The surface this binder covers on stage V sporulation protein AE, from Clostridiales Family XVII Incertae Sedis, is built from two helices and the strands and loops beside them. Leucines give it a hydrophobic middle, with a pair of lysines at one edge and polar, partly acidic loops at another. All structures and outcomes described here are computed predictions, and none comes from an experiment.

The target sequence is: MTRTTETKSVIIFTDGDQTAYRALKEAGDELGLYVLSQSRGNPTPLGGSELIEAVLNAPAEPVVVMADDRGKTGKGAGERAVETLLHDARINVLGVIAVAANTRPVHGVRVDASVTQDAEVVETAVDKQGHPTSDDRLKGDTVDVLDEYSGPIIGLGDPGKMEGHDAIGHGVPVTKEALKEVLQHALHQMS

The starting design, an 84-residue minibinder, is: SEEDEAELLRDFMKKLSPEQREQLMEAIRNVAENGNSDDIVRLIILVFRIVHEGAPGESFAKRQRLLRILVAAAFRTVRELRAQ

Computed backbone of the complex, before any changes:
């Protein structure tokens, strides 16, 4: 038996700025969930084999991996990182938290559910502030690549931009609920 | 087969440290007593950690099978505790 894993389960979070990292770290610490700090960045700093190596070398799983595009038109670093994770046979993507952003017109991604700024689960998408929208397509910077993904996708407002409802240092209840929701959806698919 | 899965579970449970067993049982008790989503998610994450620590070199298919088996066993134990 080797001491390292040859495979890894991940949760993808489609925002990588400092505020997103701080929210994820706080929520993750409360749940006992590992966040890959090397994936923090806007745009995403890791790609290709470097990203896979970082994920496989993580000391725990599931690993939360951030991916962000800085709002570029077309396929950016974040979308390439998501593709890398989706296409590598060693990586099991348990689910995705798709973060809403104010961005240029995009197709968006169909979400299975979203968490509102009040930490309530709804079946629509949400906007940047965490308010429900009229349909189930979430608009964000790094989400169009997710059309090929068939696992759970949970929508979330932009960490730090949800009118104080997801306050860093105060439990980040909205970010925490999104992590819980994606894991519960993943568990349901396992059973 | 069911018998193969029961054997796999028994063999894996023997590898757990006393600390890991206590952590698992405490998480199970918390779910049985409270049943809130925080406790359920903490149990799921703990199971992932236990399989990660106990089967680091195993194939993806075997690790997923262990996860499913252990999750199922944990929730059966929750139901048994609630019936008492």
């Amino acid at each position: 038996m080797t001491r390292t894993t040859e495979t890894k389960s991940v949760i993808i979070f489609t925002d990588g700025d400092q505020t997103a990292y701080r929210a994820l770290k706080e929520a993750g610490d409360e749940l006992g969930l590992y966040v890959l700090s090397q994936s923090r960045g806007n745009p995403t700093p890791l790609g290709g084999s470097e990203l896979i190596e970082a994920v496989l070398n993580a000391p725990a799983e599931p690993v939360v991996v951030m991916a962000d595009d800085r709002g570029k038109t077309g396929k950016g670093a974040g979308e390439r990182a998501v593709e890398t994770l989706l296409h590598d046979a060693r990586i099991n993507v348990l689910g995705v938290i798709a973060v809403a952003a104010n961005t240029r017109p995009v197709h968006g991604v169909r979400v299975d559910a979203s968490v509102t700024q009040d930490a309530e689960v709804v079946e629509t998408a949400v906007d940047k502030q965490g308010h429900p929208t009229s349909d189930d397509r979430l608009k964000g910077d790094t989400v169009d690549v997710l059309d090929e993904y068939s696992g759970p996708i949970i929508g979330l407002g932009d960490p730090g931009k949800m009118e104080g409802h997801d306050a860093i240092g105060h439990g980040v209840p909205v970010t925490k609920e999104a992590l819980k929701e994606v894991l519960q959806h993943a568990l349901h698919q396992m059973s | 087969s069911e018998e193969d899965e029961a054997e796999l579970l028994r063999d894996f449970m023997k590898k757990l440290s006393p600390e890991q067993r206590e952590q698992l049982m405490e998480a199970i008790r918390n779910v049985a007593e409270n049943g809130n989503s925080d406790d359920i998610v903490r149990l799921i994450i703990l199971v992932f950690r236990i399989v990660h620590e106990g089967a680091p070199g195993e194939s993806f298919a075997k690790r997923q099978r262990l996860l499913r088996i252990l999750v199922a066993a944990a929730f059966r134990t929750v139901r048994e505790l609630r019936a008492q």

The binder's third helix supplies most of the interface, laying V41, I44, I45 and F48 across the target's leucines. Binder D38 forms salt bridges with target K176 and K180. From the binder's fourth helix, F60 rests on target T7 and N92, and R63 pairs with target E61. Each variant is made from, and compared with, the best design so far, called the incumbent. Changes always refer to binder residues.

Against the target, the I44→V/F60→Q variant is predicted to perform on par with the incumbent. The shorter valine still reaches target L187, and glutamine lies against target T7 and N92 as phenylalanine does. Binder Q64 gains a hydrogen bond to target N92, while binder V41 loses touch with target Q184. Both changed positions keep their partners, which may explain the tie. Neither change is kept.

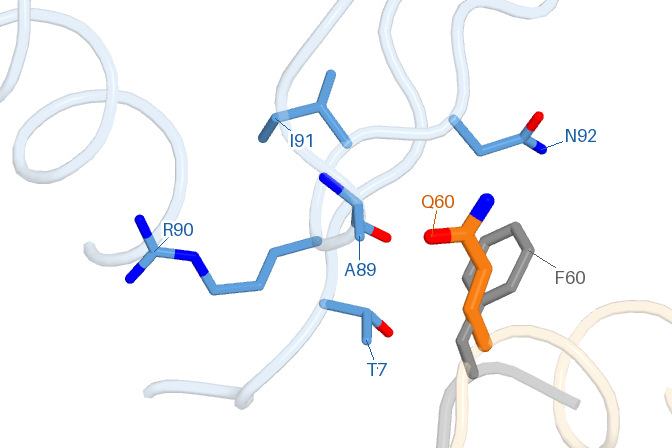
F60→Q is shown near target T7 and N92, with the old side chain in gray, the new one in orange and target residues in blue. Throughout, dashed lines are the polar contacts of just the one model drawn; the discussion ignores those that don't recur across predictions.

The V41→D/F60→M variant is expected to leave the binder far less able to bind. No reliable placement emerges, so there are no new contacts to read. In the incumbent, V41 sits against target L31, K180 and Q184. Burying a carboxylate there would mean stripping away its water, a plausible cost, although the methionine's part cannot be separated out. The starting design stays.

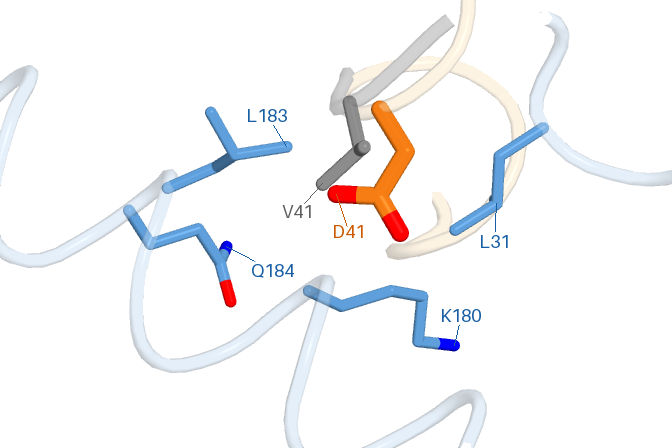
V41→D is shown among target L31, K180, L183 and Q184, with the variant laid onto the earlier design's pose.

The modelled interaction between the target and the L67→Y variant is essentially unaffected. This fourth-helix leucine only grazes target M190, whereas tyrosine forms a hydrogen bond to target E61. Such a bond replaces ones that both groups could make with water, so its net value may be small. Leucine is retained.

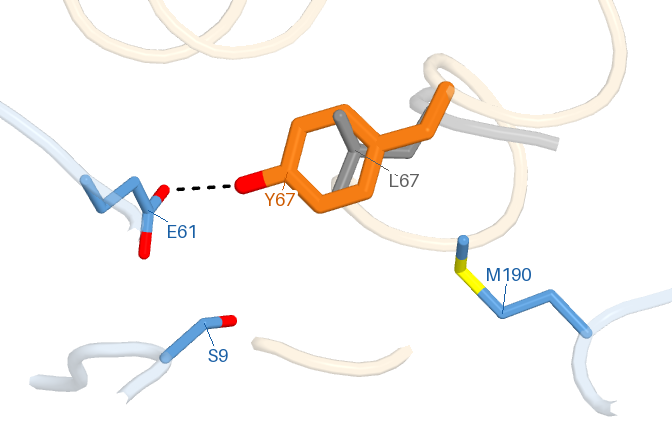
L67→Y is shown with target S9, E61 and M190.

The D4→E/E26→R variant performs about as well as the incumbent in the prediction. These positions, in the first and second helices, have no lasting contact with the target before or after. Elsewhere, binder R49 loses its hydrogen bond to the backbone of target G32 at no apparent cost. The pair is set aside.

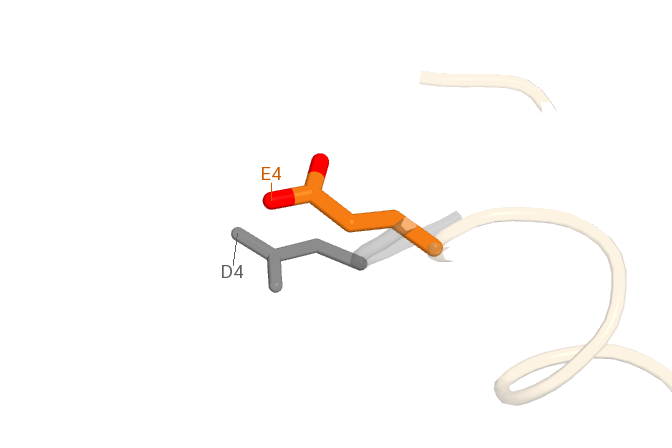
D4→E is shown with no target residue close enough to draw.

The R49→Q variant is predicted to leave the binder better able to bind. Arginine, in the third helix, donates a hydrogen bond to the backbone of target G32, while glutamine only brushes target G32 and E61. The contacts do not explain the gain. R49→Q is carried forward in the new incumbent.

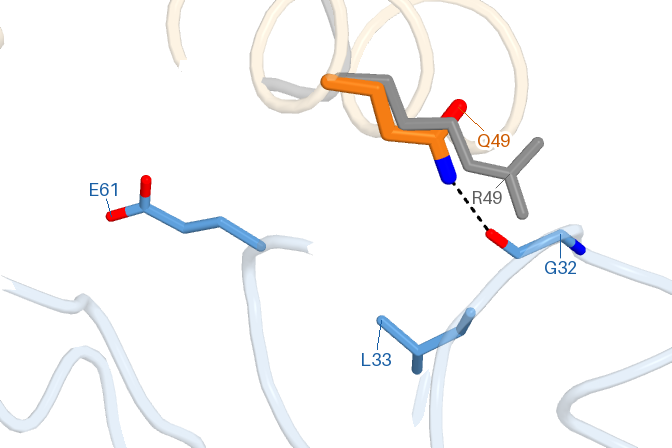
R49→Q is shown beside target G32, L33 and E61.

With V41→K/E53→Y, the computed interaction suffers badly. The binder adopts a different pose, in which position 41 leaves target L31, K180 and Q184 for N92, L94 and M190. Binder position 53, previously just within reach of target R3, now hydrogen-bonds to target Q184. As with aspartate, a charge at 41 may be hard to accommodate in the original site, but again a second change clouds the inference. Both are dropped.

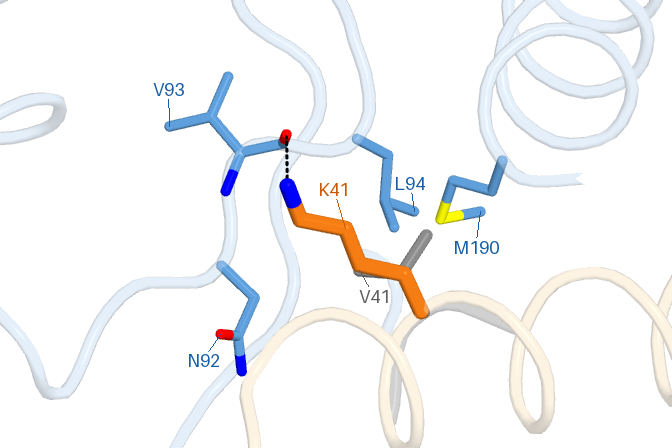
V41→K is shown near target N92, L94 and M190, with the old binder laid onto the new pose.

Against the target, the D38→S variant is predicted to perform worse than the incumbent. Aspartate, early in the third helix, pairs with both target K176 and K180, whereas neutral serine offers only a hydrogen bond to K180. A new salt bridge between binder R42 and target E30 apparently fails to make up for the missing charge. Aspartate stays.

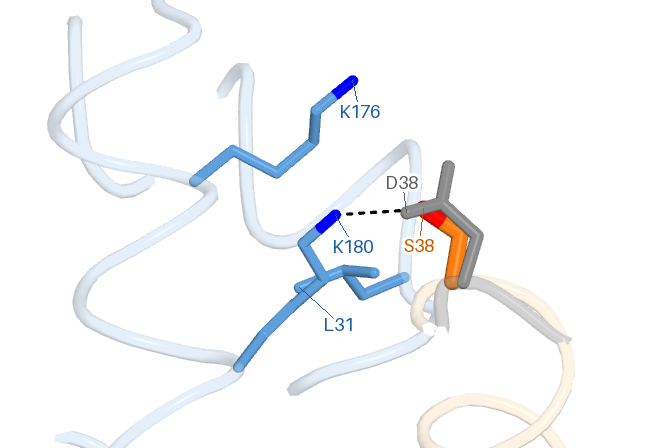
D38→S is shown with target L31, K176 and K180.

The F60→V/R63→E variant is expected to make the binder much less able to bind. Valine loses the phenylalanine's contacts with target T7 and N92. At binder position 63, a hydrogen bond to target T7 and a salt bridge with target E61 give way to a negative charge close to that same glutamate, and the pose shifts. Lost packing and charge repulsion could both contribute. The incumbent stands.

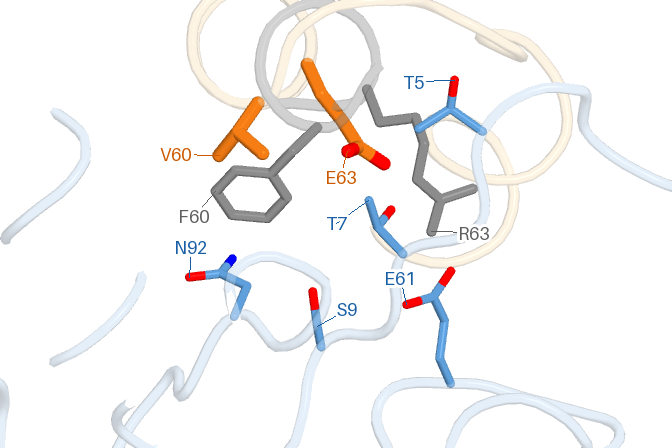
F60→V/R63→E is shown with target T7, E61 and N92.

The modelled interaction between the target and the E26→R/F60→L variant benefits. Leucine keeps the contacts with target T7 and N92, and binder position 26 still has no steady partner. Binder R42 also no longer sits near the like charge of target K176. Leucine may fit more comfortably, or the altered overall charge may help, but neither change is tested alone. Both enter the incumbent.

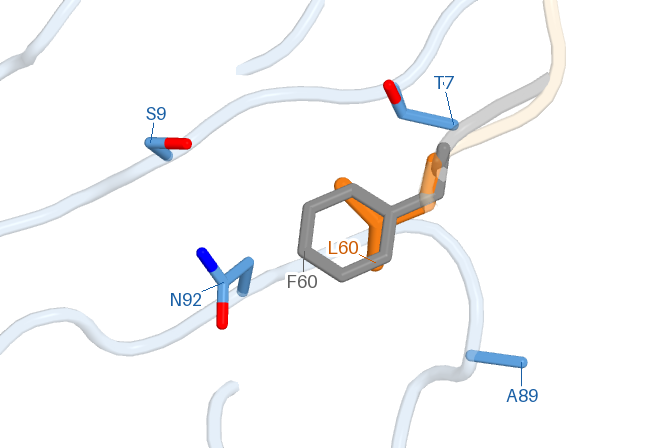
F60→L is shown with target T7, S9, A89 and N92.

The D38→S/L60→Y variant is predicted to perform far worse than the incumbent. Serine again trades the salt bridges with target K176 and K180 for a hydrogen bond. Tyrosine keeps the contacts with target T7 and N92 and adds a hydrogen bond to the latter, while binder Q49 exchanges target A60 and E61 for the backbone of G32. Serine's earlier result suggests that it accounts for some of the loss, leaving tyrosine's share uncertain. Neither is adopted.

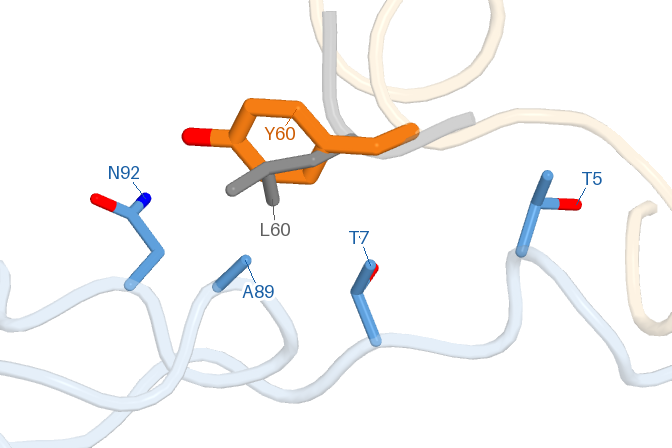
L60→Y is shown with target T5, T7, A89 and N92.

The D38→L variant leaves the binder far less able to bind, according to the prediction. Leucine is close to aspartate in shape but forms neither salt bridges nor side-chain hydrogen bonds, and it merely skims target E30, L31, K176 and K180. Binder L67 gains contact with target M190 without rescuing the result. Together with serine, this points to a need for negative charge at 38, and aspartate remains.

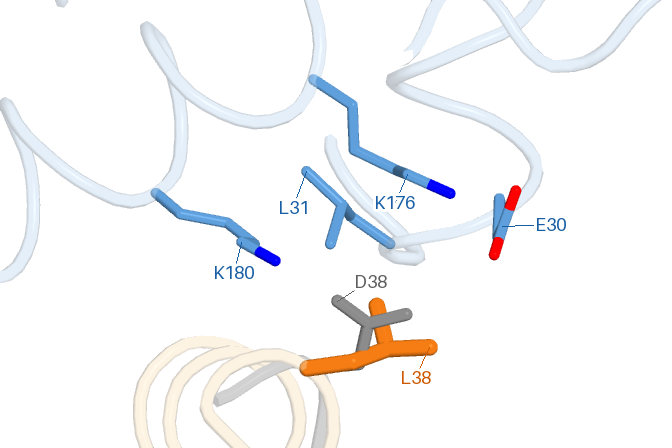
D38→L is shown with target E30, L31, K176 and K180.

With V41→A/F48→Y, the predicted interaction benefits. Alanine keeps contact with target K180 but gives up L31 and Q184. Tyrosine holds the phenylalanine's place on target E61, P62 and L94, and reaches M190 instead of S9. Binder D38 now touches target L31, binder I44 meets target L183, and binder Q49 hydrogen-bonds to the backbone of target P59. The third helix may be seating more snugly, though the credit belongs to the pair. Both changes are carried forward.

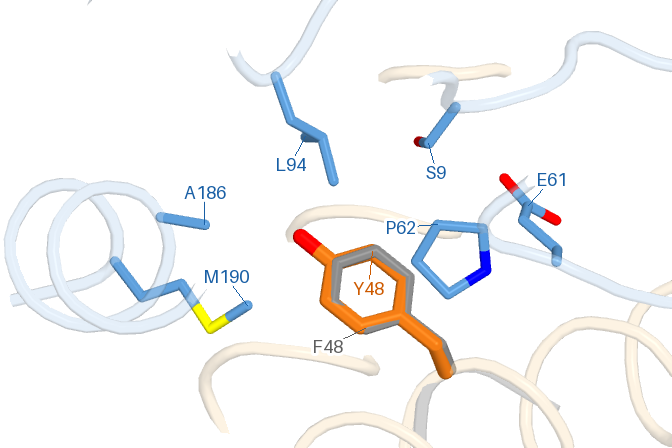
F48→Y is shown among target E61, P62, L94 and M190.

Against the target, the V71→L variant is computed to perform on par with the incumbent. The longer side chain, on the fourth helix, adds target L187 to the existing contact with M190, while binder D38 loses touch with target L31. The gain and loss may offset each other. Valine is kept.

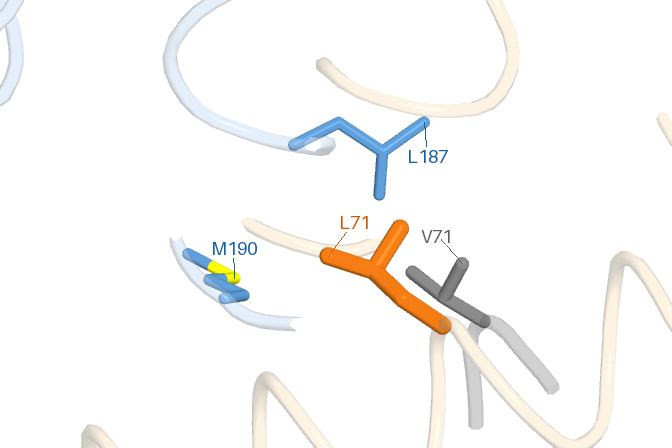
V71→L is shown beside target L187 and M190.

The R63→K variant is expected to leave the binder about as able to bind as before. Lysine reproduces arginine's hydrogen bonds to the backbone and side chain of target T7, along with its salt bridge to target E61. Binder Y48 loses contact with that glutamate without evident harm. Either long, positive side chain seems to serve, and the incumbent keeps arginine.

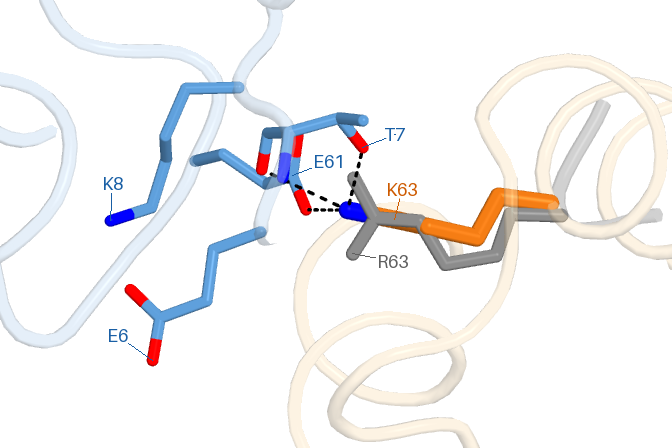
R63→K is shown with target E6, T7, K8 and E61.

The modelled interaction between the target and the I45→A/Y48→E variant suffers greatly. The binder can no longer be placed with confidence. In the incumbent, I45 covers target L31, L33 and L183, and binder Y48 covers target E61, P62, L94 and M190. The changes remove much of that nonpolar bulk and would bring an acid near target E61, either of which could be costly. They are discarded.

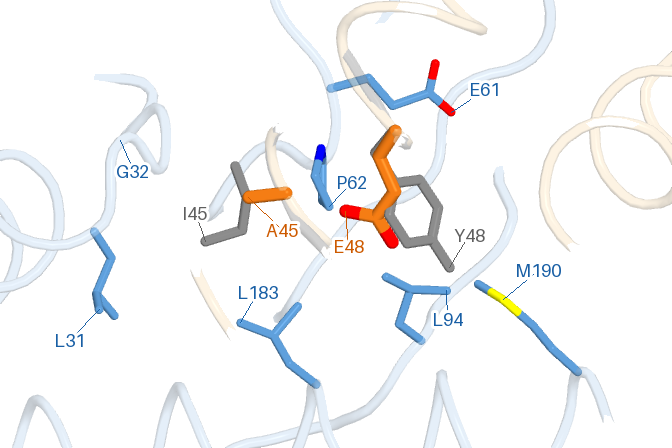
I45→A/Y48→E is shown with target L31, E61, L94 and L183, with the variant laid onto the earlier design's pose.

The G57→N/R63→K variant is predicted to perform much like the incumbent. In the loop before the binder's fourth helix, glycine makes only glancing contact with target E6, and asparagine does little more with target T4, T5 and E6. Lysine again preserves the bonds to target T7 and E61, consistent with the tie. The incumbent is unchanged.

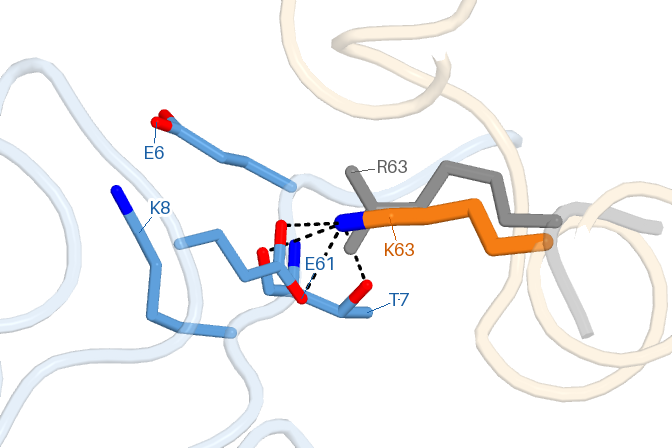
R63→K is shown in this variant near target T7 and E61.

The I45→A/I50→L variant is expected to leave the binder roughly as able to bind. Alanine retains target L33 but loses L31 and L183, and binder position 50 has no steady contact in either form. Binder Y48 gains target A186, while a few contacts of binder D38, Y48 and Q49 lapse. The contacts do not explain why these losses cost so little. Alanine's tolerance here does suggest that the large drop with I45→A/Y48→E depends on the glutamate, alone or in combination. Neither change is kept.

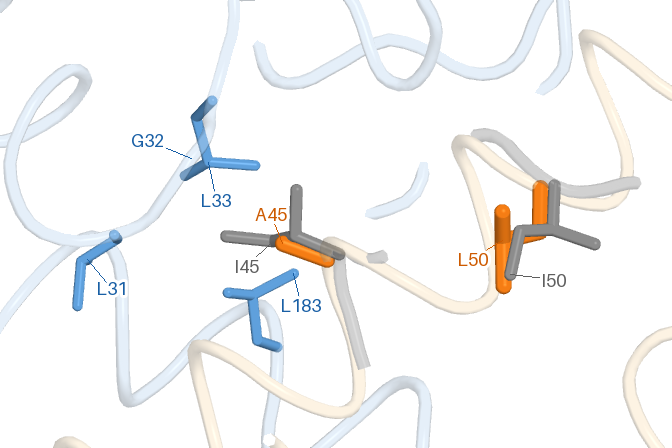
I45→A/I50→L is shown with target L31, G32, L33 and L183.

With H52→F, the predicted interaction suffers. Histidine, late in the third helix, lies against target P59, A60 and E61 and hydrogen-bonds to E61. Phenylalanine has no ring nitrogen to make that bond and touches only the glutamate. Binder I44 and V71 also lose target L183 and M190, respectively. This target loop appears to prefer a polar ring, and histidine stays.

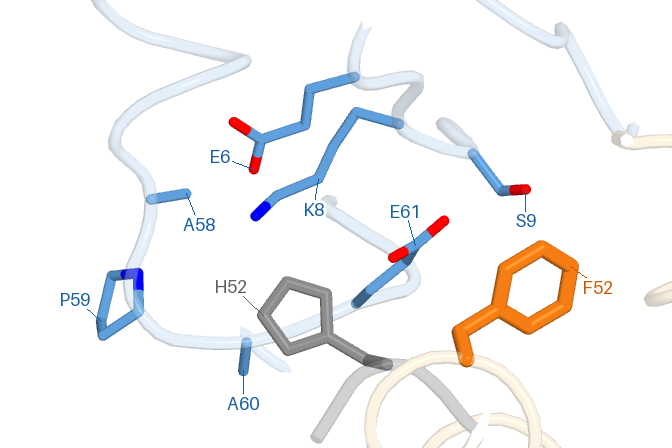
H52→F is shown near target P59, A60 and E61.

The best design overall carries E26→R/V41→A/F48→Y/R49→Q/F60→L. It is predicted to bind far better than the starting design, and its interface is modelled with confidence.

Its sequence is: SEEDEAELLRDFMKKLSPEQREQLMRAIRNVAENGNSDDIARLIILVYQIVHEGAPGESLAKRQRLLRILVAAAFRTVRELRAQ

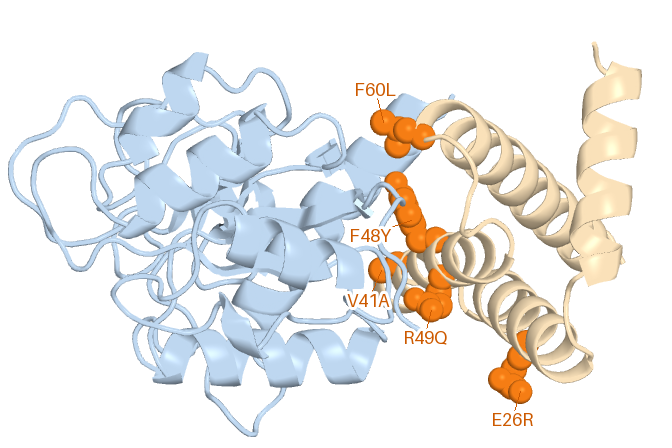
The whole final complex is shown with the target in pale blue, the binder in pale orange and the side chains that differ from the start as orange spheres.

For this target, the predictions favor a helix that covers the leucine-rich middle, with matching charges on either side. The clearest preferences, each supported by a single change, are aspartate at binder position 38 facing target K176 and K180, histidine at 52 against the target loop from P59 to E61, and glutamine over arginine at 49. In the final model, that glutamine hydrogen-bonds to the backbone of the same loop. At binder position 63, arginine or lysine suits target T7 and E61.

In the middle, the favored combination is a small nonpolar residue at binder position 41 with tyrosine at 48, whose ring lies on target P62, L94 and M190. Binder positions 44 and 45 contribute hydrophobic contacts but appear to tolerate smaller side chains. Leucine serves at 60, and extra bulk at 67 or 71 brings no predicted gain. The predictions argue against removing the negative charge at 38 or the polar ring at 52. Less directly, because the evidence comes from paired changes, they also argue against a charge at 41 or an acid at 48 or 63, close to target E61.